User: How can a small protein grip a site that combines a strand edge, oily side chains and scattered charges? The target is a Roadblock/LAMTOR2 domain-containing protein from Sphaerotilaceae, and the binder is an 80-residue miniprotein.

Target: MRASKDELSQAVDTLAQRPGIRGCALVEAGSGMVWTAHGELAAQASLWEAASDHWRLHRRHAAHFGCLGDFIAVALYHADGLIAVFRCAADPELLFIAVGQHRAVDWPTLQRMGMRIGELVAGRG

Starting binder: MKVKKFEFEHKGKTYKAAYALDDKGENISVAYNRDGEINAIFMEKKELNSVFADIFDSIKDEDDFNFLRAFYAALKAELR

Predicted complex (target, then binder):
């Protein structure tokens, strides 16, 4: 059974409260449509749209790595912080996006939490 | 674009990895396959060492830390 929009919103909100996270969102990769966003940066719609644009740009890098397996996560380290993008559903293609501070974000843990969001979207328990 | 594949070991197991450098050498994507999941990290090439320093400072789990340390050491060897 697939998670409701309220369940997804609550899960993303919980993740947005973790140390170092400035904001989290679920975004449709193709349209840039924001399903839900939480945290300090939630209202900055241009941020979520830009992050999905970066995902599409880095899909070329994913193609180069295709022989390694399915490409599911990208972290974008910028001078001002970290943007993490996880593809969490395929139809529609949904991205879980998290923005945080460099030194405050445990990347492997964030990656696992992003995968759990993907499980909720797919309806797997 | 320059793509190079390499491997590294962690706890006696071999992991596949790669990097991709843009044509100007200004940006790099580094990727590893951990138990079927490919993760990539994109950054400016000149920031590589500082990005990994930040990652290491932030990791709580000892196994995650040692895994990424092994990855980073192998990556540095490939990049010279």
């Amino acid at each position: 059974m697939r998670a409701s929009k309220d369940e997804l919103s609550q899960a993303v909100d919980t993740l947005a409260q973790r140390p170092g996270i400035r904001g989290c969102a679920l975004v449709e990769a193709g349209s840039g449509m924001v399903w839900t966003a939480h945290g300090e940066l939630a209202a900055q719609a241009s941020l979520w749209e830009a992050a999905s644009d970066h995902w599409r740009l880095h899909r070329r890098h994913a193609a180069h790595f295709g022989c390694l397996g399915d490409f599911i996560a990208v972290a974008l380290y910028h001078a001002d912080g970290l943007i993490a993008v996880f593809r969490c559903a395929a139809d529609p293609e949904l991205l879980f996006i998290a923005v945080g501070q460099h030194r405050a974000v445990d990347w492997p843990t964030l990656q696992r939490m992003g995968m759990r969001i993907g499980e909720l979207v797919a309806g797997r328990g | 674009m320059k793509v190079k594949k390499f491997e590294f070991e962690h706890k006696g197991k071999t992991y596949k990895a790669a990097y991709a450098l843009d044509d100007k050498g200004e940006n790099i994507s580094v990727a590893y396959n951990r138990d079927g999941e490919i993760n990539a990290i994109f950054m400016e090439k000149k920031e590589l060492n500082s990005v990994f320093a930040d990652i290491f400072d932030s990791i709580k789990d000892e196994d995650d830390f040692n895994f990424l340390r092994a990855f980073y050491a192998a990556l540095k060897a490939e990049l010279r």

Expert: It has to replace the water it displaces, giving polar groups new partners and fitting nonpolar surfaces together. All structures and binding effects discussed here come from computational prediction, not laboratory measurement.

User: The first candidate combines R34K, I41D and L68F. Binder R34 lies near the target's like-charged R112, I41 contacts target A75 and Y77, and binder L68 meets target P108. What happens?

Expert: Predicted affinity falls, and no reliable binding arrangement emerges. Burying aspartate's charge against a nonpolar surface could be costly, but the mutations aren't tested separately. The starting design remains the current lead.

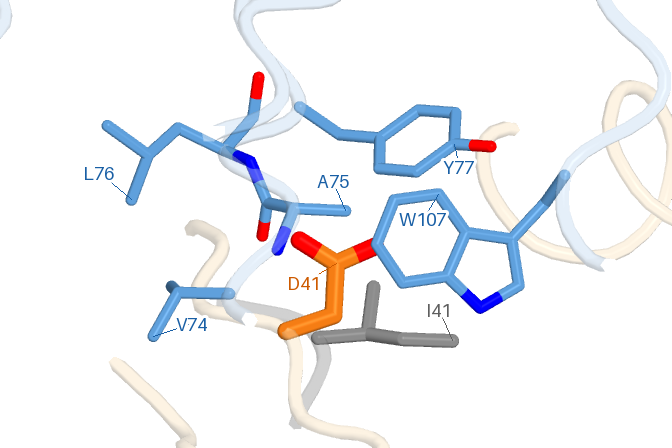
I41D is overlaid on the starting pose near target A75, Y77 and W107, with the old side chain gray, the new one orange and target residues blue. These views use one predicted model apiece and draw its polar contacts as dashes; a bond that most other predictions lack is treated as absent in the text.

User: What about Y19W, where the binder's tyrosine only grazes target F65?

Expert: It is predicted to be harmless but no help, and isn't kept. Tryptophan also just brushes F65, so its larger ring probably adds little.

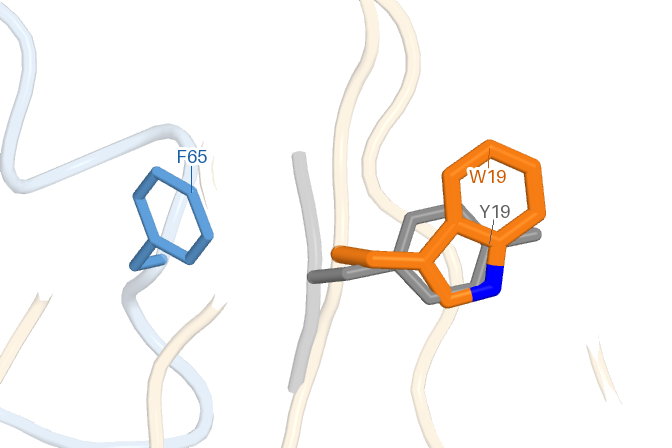
Y19W is shown with target F65.

User: Binder F42, on strand 4, touches target H58 and L76 and forms backbone hydrogen bonds with A75 and Y77. How does F42Y fare?

Expert: Predicted affinity holds steady, as does the current lead. Tyrosine keeps those contacts, and its hydroxyl finds no evident partner.

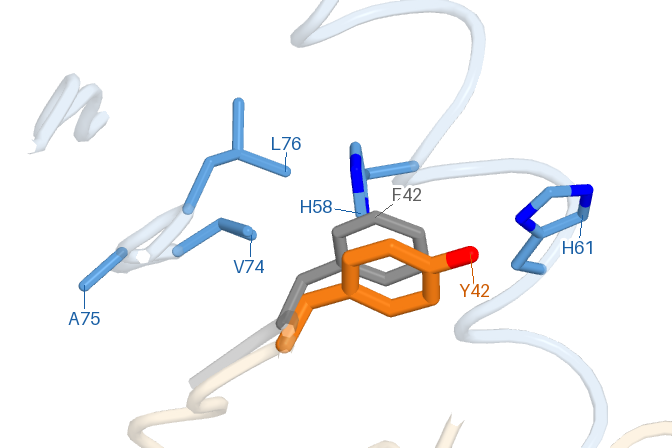
F42Y is shown with target H58, A75 and L76.

User: On the same strand, I38 lies along the target loop from L68 to F71 and pairs with the backbone of I72. What does I38L do?

Expert: It is predicted to strengthen binding and becomes the current lead. Leucine reaches target A62 and F65, and both it and binder G36 gain backbone hydrogen bonds to target D70. Branching farther from the backbone probably fits this hollow better and lets the strand pairing extend.

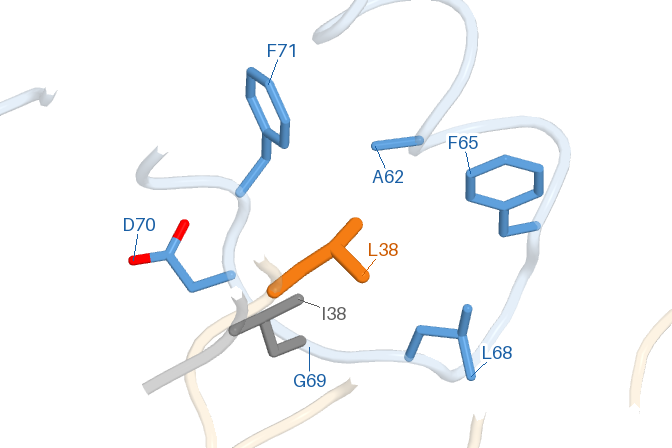
I38L is shown with target A62, F65, D70 and F71.

User: And V51T? That valine, in binder helix 1, rests against target Y77.

Expert: Predicted affinity falls sharply, with no dependable pose, so valine stays. Threonine has nearly the same shape, which suggests that its hydroxyl is poorly tolerated beside the ring or within the binder's own packing.

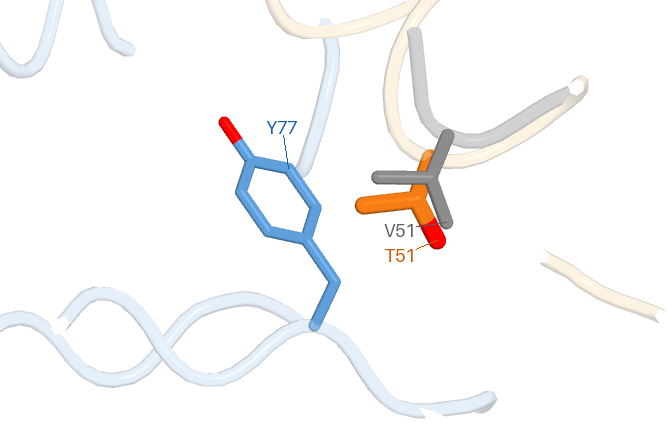
V51T is overlaid on the current lead's pose beside target Y77.

User: Consider L38E, I59M and K60V. Binder L38 sits among target A62, F65 and F71, I59 touches target P108, and K60's backbone bonds to target D106.

Expert: This candidate is expected to be a much weaker binder and is dropped. Its placement is uncertain. A charge in the oily hollow is a plausible cause, though the other mutations may contribute.

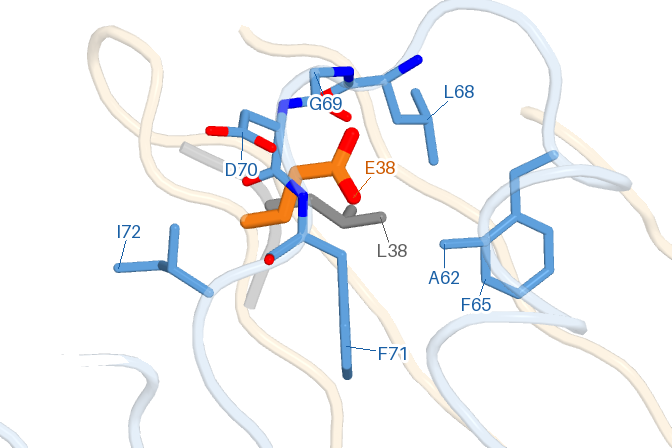
L38E is overlaid on the current lead's pose among target A62, F65 and F71.

User: How about A18Q, E37F and L38I? Binder A18 meets target F65, E37 meets target I72, and L38 occupies that hollow.

Expert: The combination is expected to hurt, so the current lead stands. Q18 adds target L68, and F37 trades I72 for M115. Isoleucine loses A62, F65 and the backbone bond to D70, which may explain part of the decline.

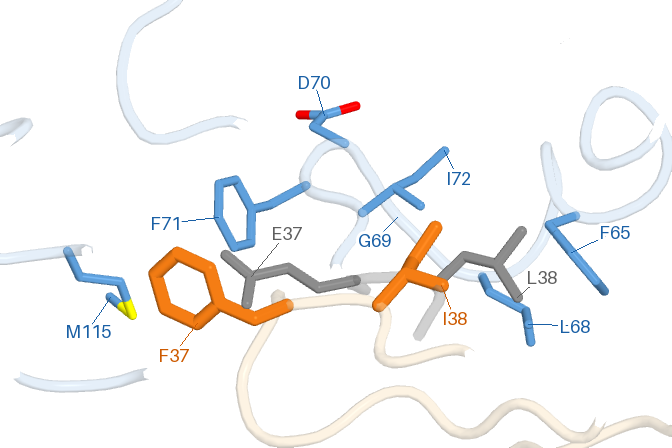
L38I and E37F are shown with target F65, F71, I72 and M115.

User: What of S29I, E37N and A40M? Binder S29 skims target H58, E37 contacts I72, and A40 touches V74 while pairing with the backbone of A73 and A75.

Expert: Predicted affinity rises greatly, making this the current lead. Binder I29 lies against target H58, H61 and F65, M40 adds H58, A62 and F71, and N37 retains I72. The larger nonpolar side chains probably fill empty space between the target's helix and strand, although no mutation can be credited alone.

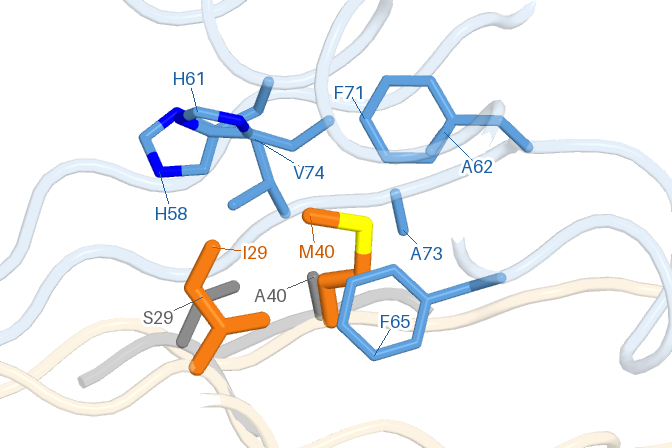
A40M and S29I are shown with target H58, H61, A62, F65 and F71.

User: With binder I29 against target H58, H61 and F65, what does I29M do?

Expert: It is predicted to weaken binding, so isoleucine stays. Methionine keeps H58 and F65 but loses H61. A compact, branched side chain seems to cover this surface better than a flexible one.

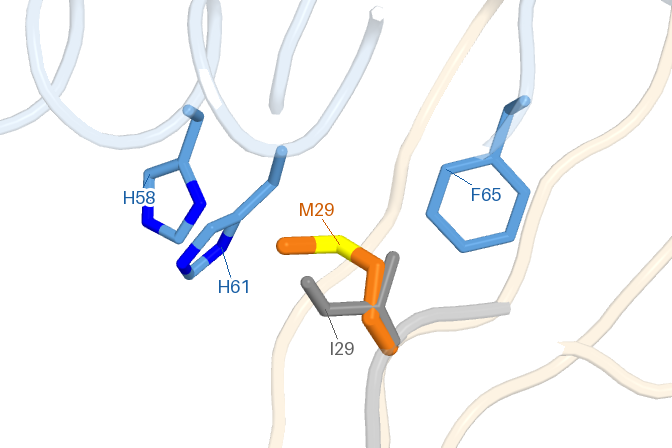
I29M is shown with target H58, H61 and F65.

User: And F42H with S58A? Binder F42 contacts target H58 and L76, while binder S58 hydrogen-bonds to the backbone of target V105.

Expert: The pair is expected to help and joins the current lead. H42 keeps the ring contacts and adds a hydrogen bond to target H58. Binder A58 nestles against target R103, A104 and V105. Either the new polar pairing or alanine's close fit could outweigh the loss of binder D54's salt bridge to R103.

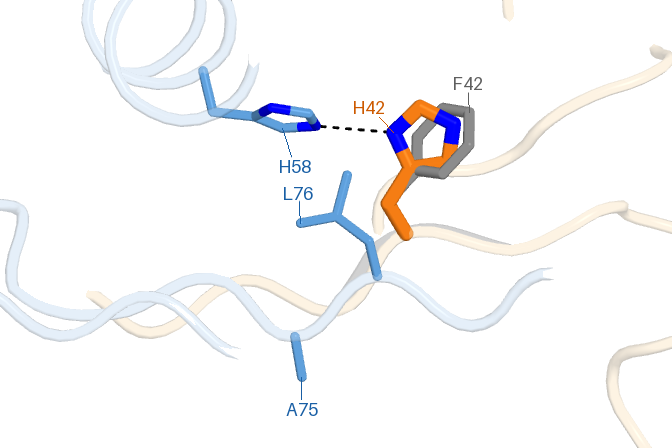
F42H is shown with target H58, A75 and L76.

User: What about A18M and I41V, where binder A18 touches target F65 and I41 touches Y77 and W107?

Expert: A weaker binder is expected, and neither is kept. M18 reaches target L68, but binder K16 and V3 lose contacts and V41 misses W107. Crowding by methionine, valine's shorter reach, or both may be responsible.

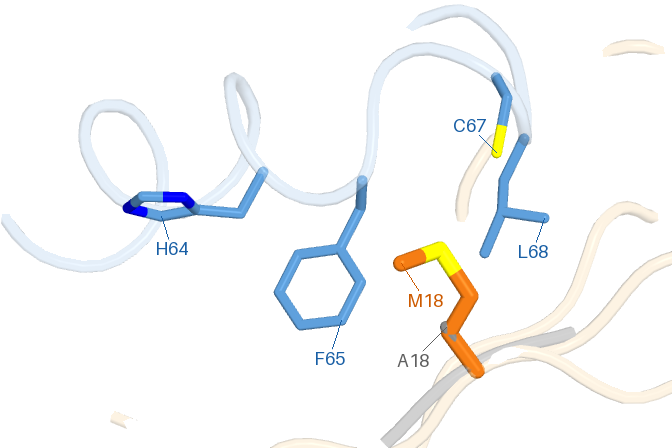
A18M is shown with target H64, F65, C67 and L68.

User: Binder M43 makes only glancing contact with target Y77. How does M43Y do?

Expert: Predicted affinity is essentially unchanged, so methionine stays. Tyrosine is just as peripheral, apparently gaining no useful ring stacking.

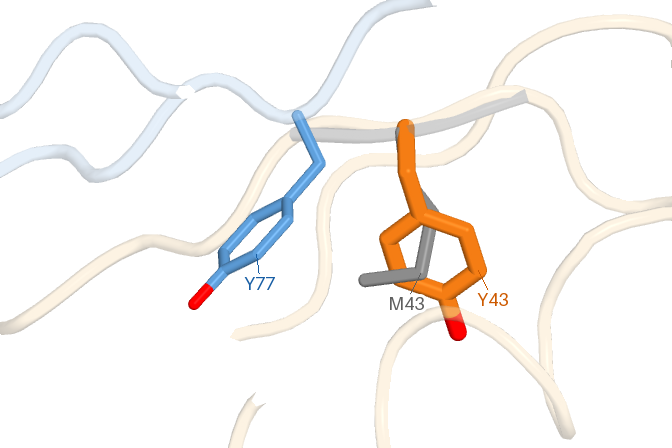
M43Y is shown with target Y77.

User: Take A18G, N33D and L38I. Binder A18 touches target F65, N33 hydrogen-bonds to the backbone of target L68, and L38 contacts A62, F65 and F71.

Expert: Together they are predicted to be harmful, leaving the current lead in place. G18 hardly reaches F65, D33 has no lasting contact, and I38 shifts out of the hollow toward target C67. Aspartate lacks asparagine's hydrogen-bond donor, which may matter, but any of these losses could contribute.

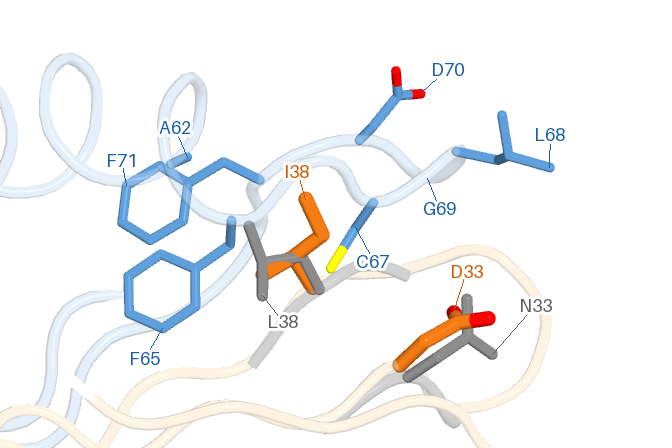
L38I and N33D are shown with target F65, C67, L68 and D70.

User: What happens with I29S and L68W? Binder I29 covers target H58, H61 and F65, while binder L68 just brushes target W107 and P108.

Expert: Predicted affinity falls steeply, and both are discarded. W68 presses against W107 and P108, but S29 only skims H58 and F65. Uncovering that patch is a likely cost, though tryptophan's bulk could also be a problem.

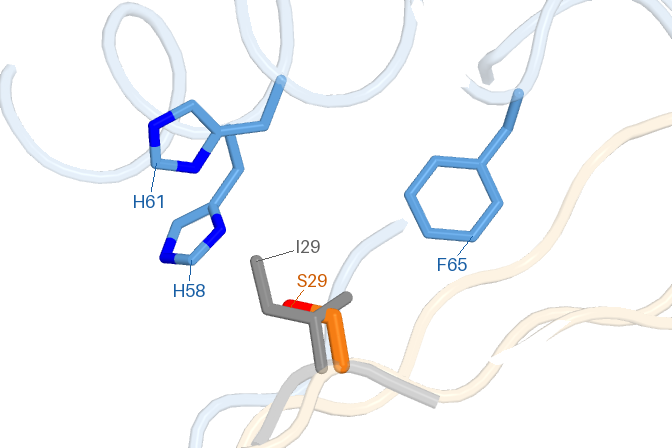
I29S is shown with target H58, H61 and F65.

User: And A18V with I59L, at the binder's contacts with target F65 and P108, respectively?

Expert: The pair is predicted to be harmless, without displacing the current lead. V18 adds target L68, and L59 keeps P108. Binder E47 and S50 gain polar contacts with target R103 while D54 loses H102, so gains and losses may cancel.

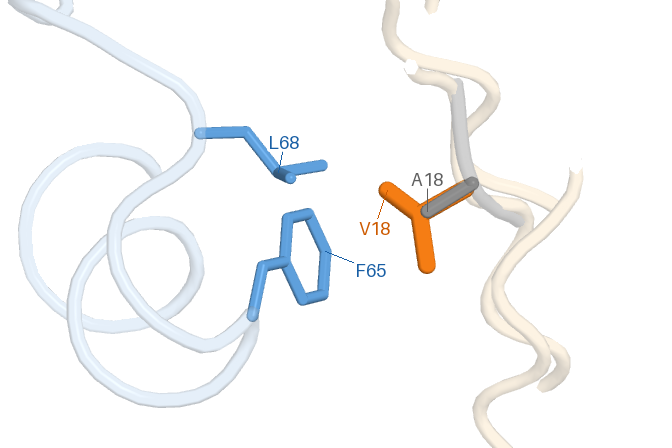
A18V is shown with target F65 and L68.

User: How do N37H, M40A and A58S fare? Binder N37 touches target I72, M40 spans the pocket from H58 and F65 to F71 and V74, and A58 meets target R103 through V105.

Expert: They are predicted to weaken binding greatly and aren't kept. H37 retains I72, and binder S58 touches only V105, bonding to its backbone. A40 preserves strand pairing but otherwise contacts just V74. The emptied pocket is a likely, though not isolated, cause.

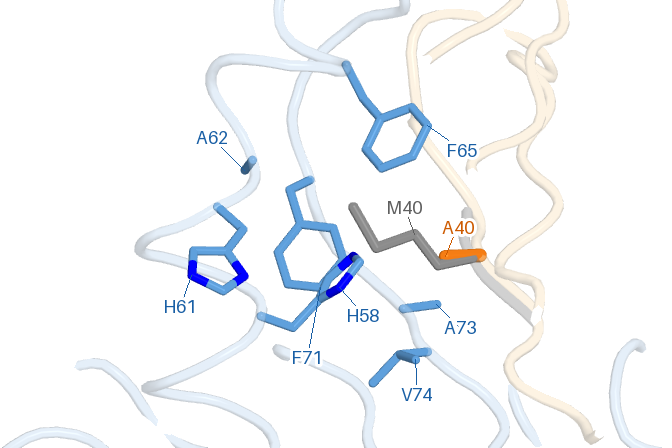
M40A is shown with target H58, H61, A62, F65, F71 and V74.

User: What about K16P, N33F and D61E? Binder K16 and N33 both touch target L68, N33 also bonding to its backbone, and binder D61 grazes target D106 and R112.

Expert: This candidate is expected to be a far weaker binder, so the current lead holds. P16 loses steady contact, F33 touches L68 without the hydrogen bond, and E61 remains marginal. Binder G36 also loses its bond to target D70. Proline may distort strand 2, or phenylalanine may unsettle the contact with this loop.

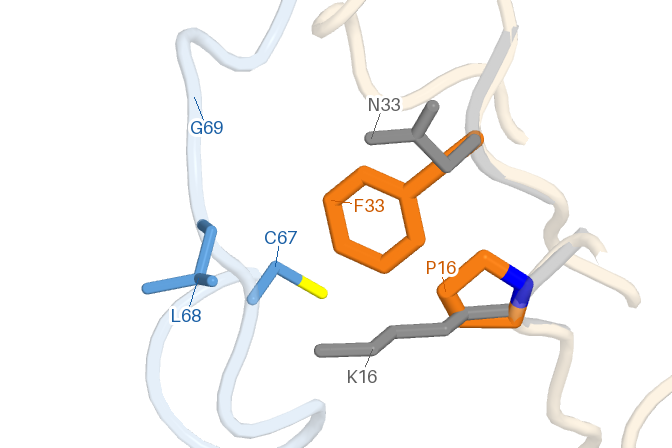
N33F and K16P are shown with target C67, L68 and G69.

User: Which design is best overall, and what does this target want?

Expert: The best carries S29I, E37N, I38L, A40M, F42H and S58A. It is expected to be a much stronger binder than the start, and its interface is confidently modelled.

Final binder: MKVKKFEFEHKGKTYKAAYALDDKGENIIVAYNRDGNLNMIHMEKKELNSVFADIFDAIKDEDDFNFLRAFYAALKAELR

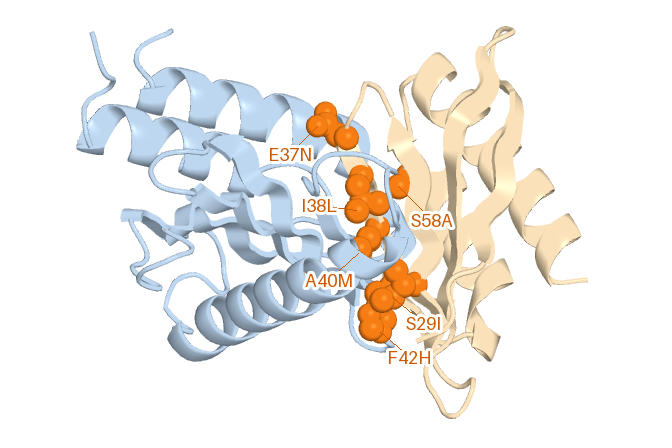
The final complex shows the target in pale blue, the binder in pale orange and side chains that differ from the start as orange spheres.

The predictions favor a binder strand paired with the target backbone from D70 to Y77, with nonpolar side chains covering the surface around target F65. Leucine at binder 38 and isoleucine at 29 have the most direct support. Methionine at 40, histidine at 42 facing target H58, and alanine at 58 are favored as parts of combinations.

They also favor keeping binder I41 and V51 against target Y77, and N33 as a hydrogen-bond partner for the backbone of target L68. Larger rings at binder 19 and 43 bring no predicted gain. A hydroxyl at 51 is best avoided, as, on evidence from combined mutations only, are charges at 38 or 41, small residues at 29 or 40, and proline at 16.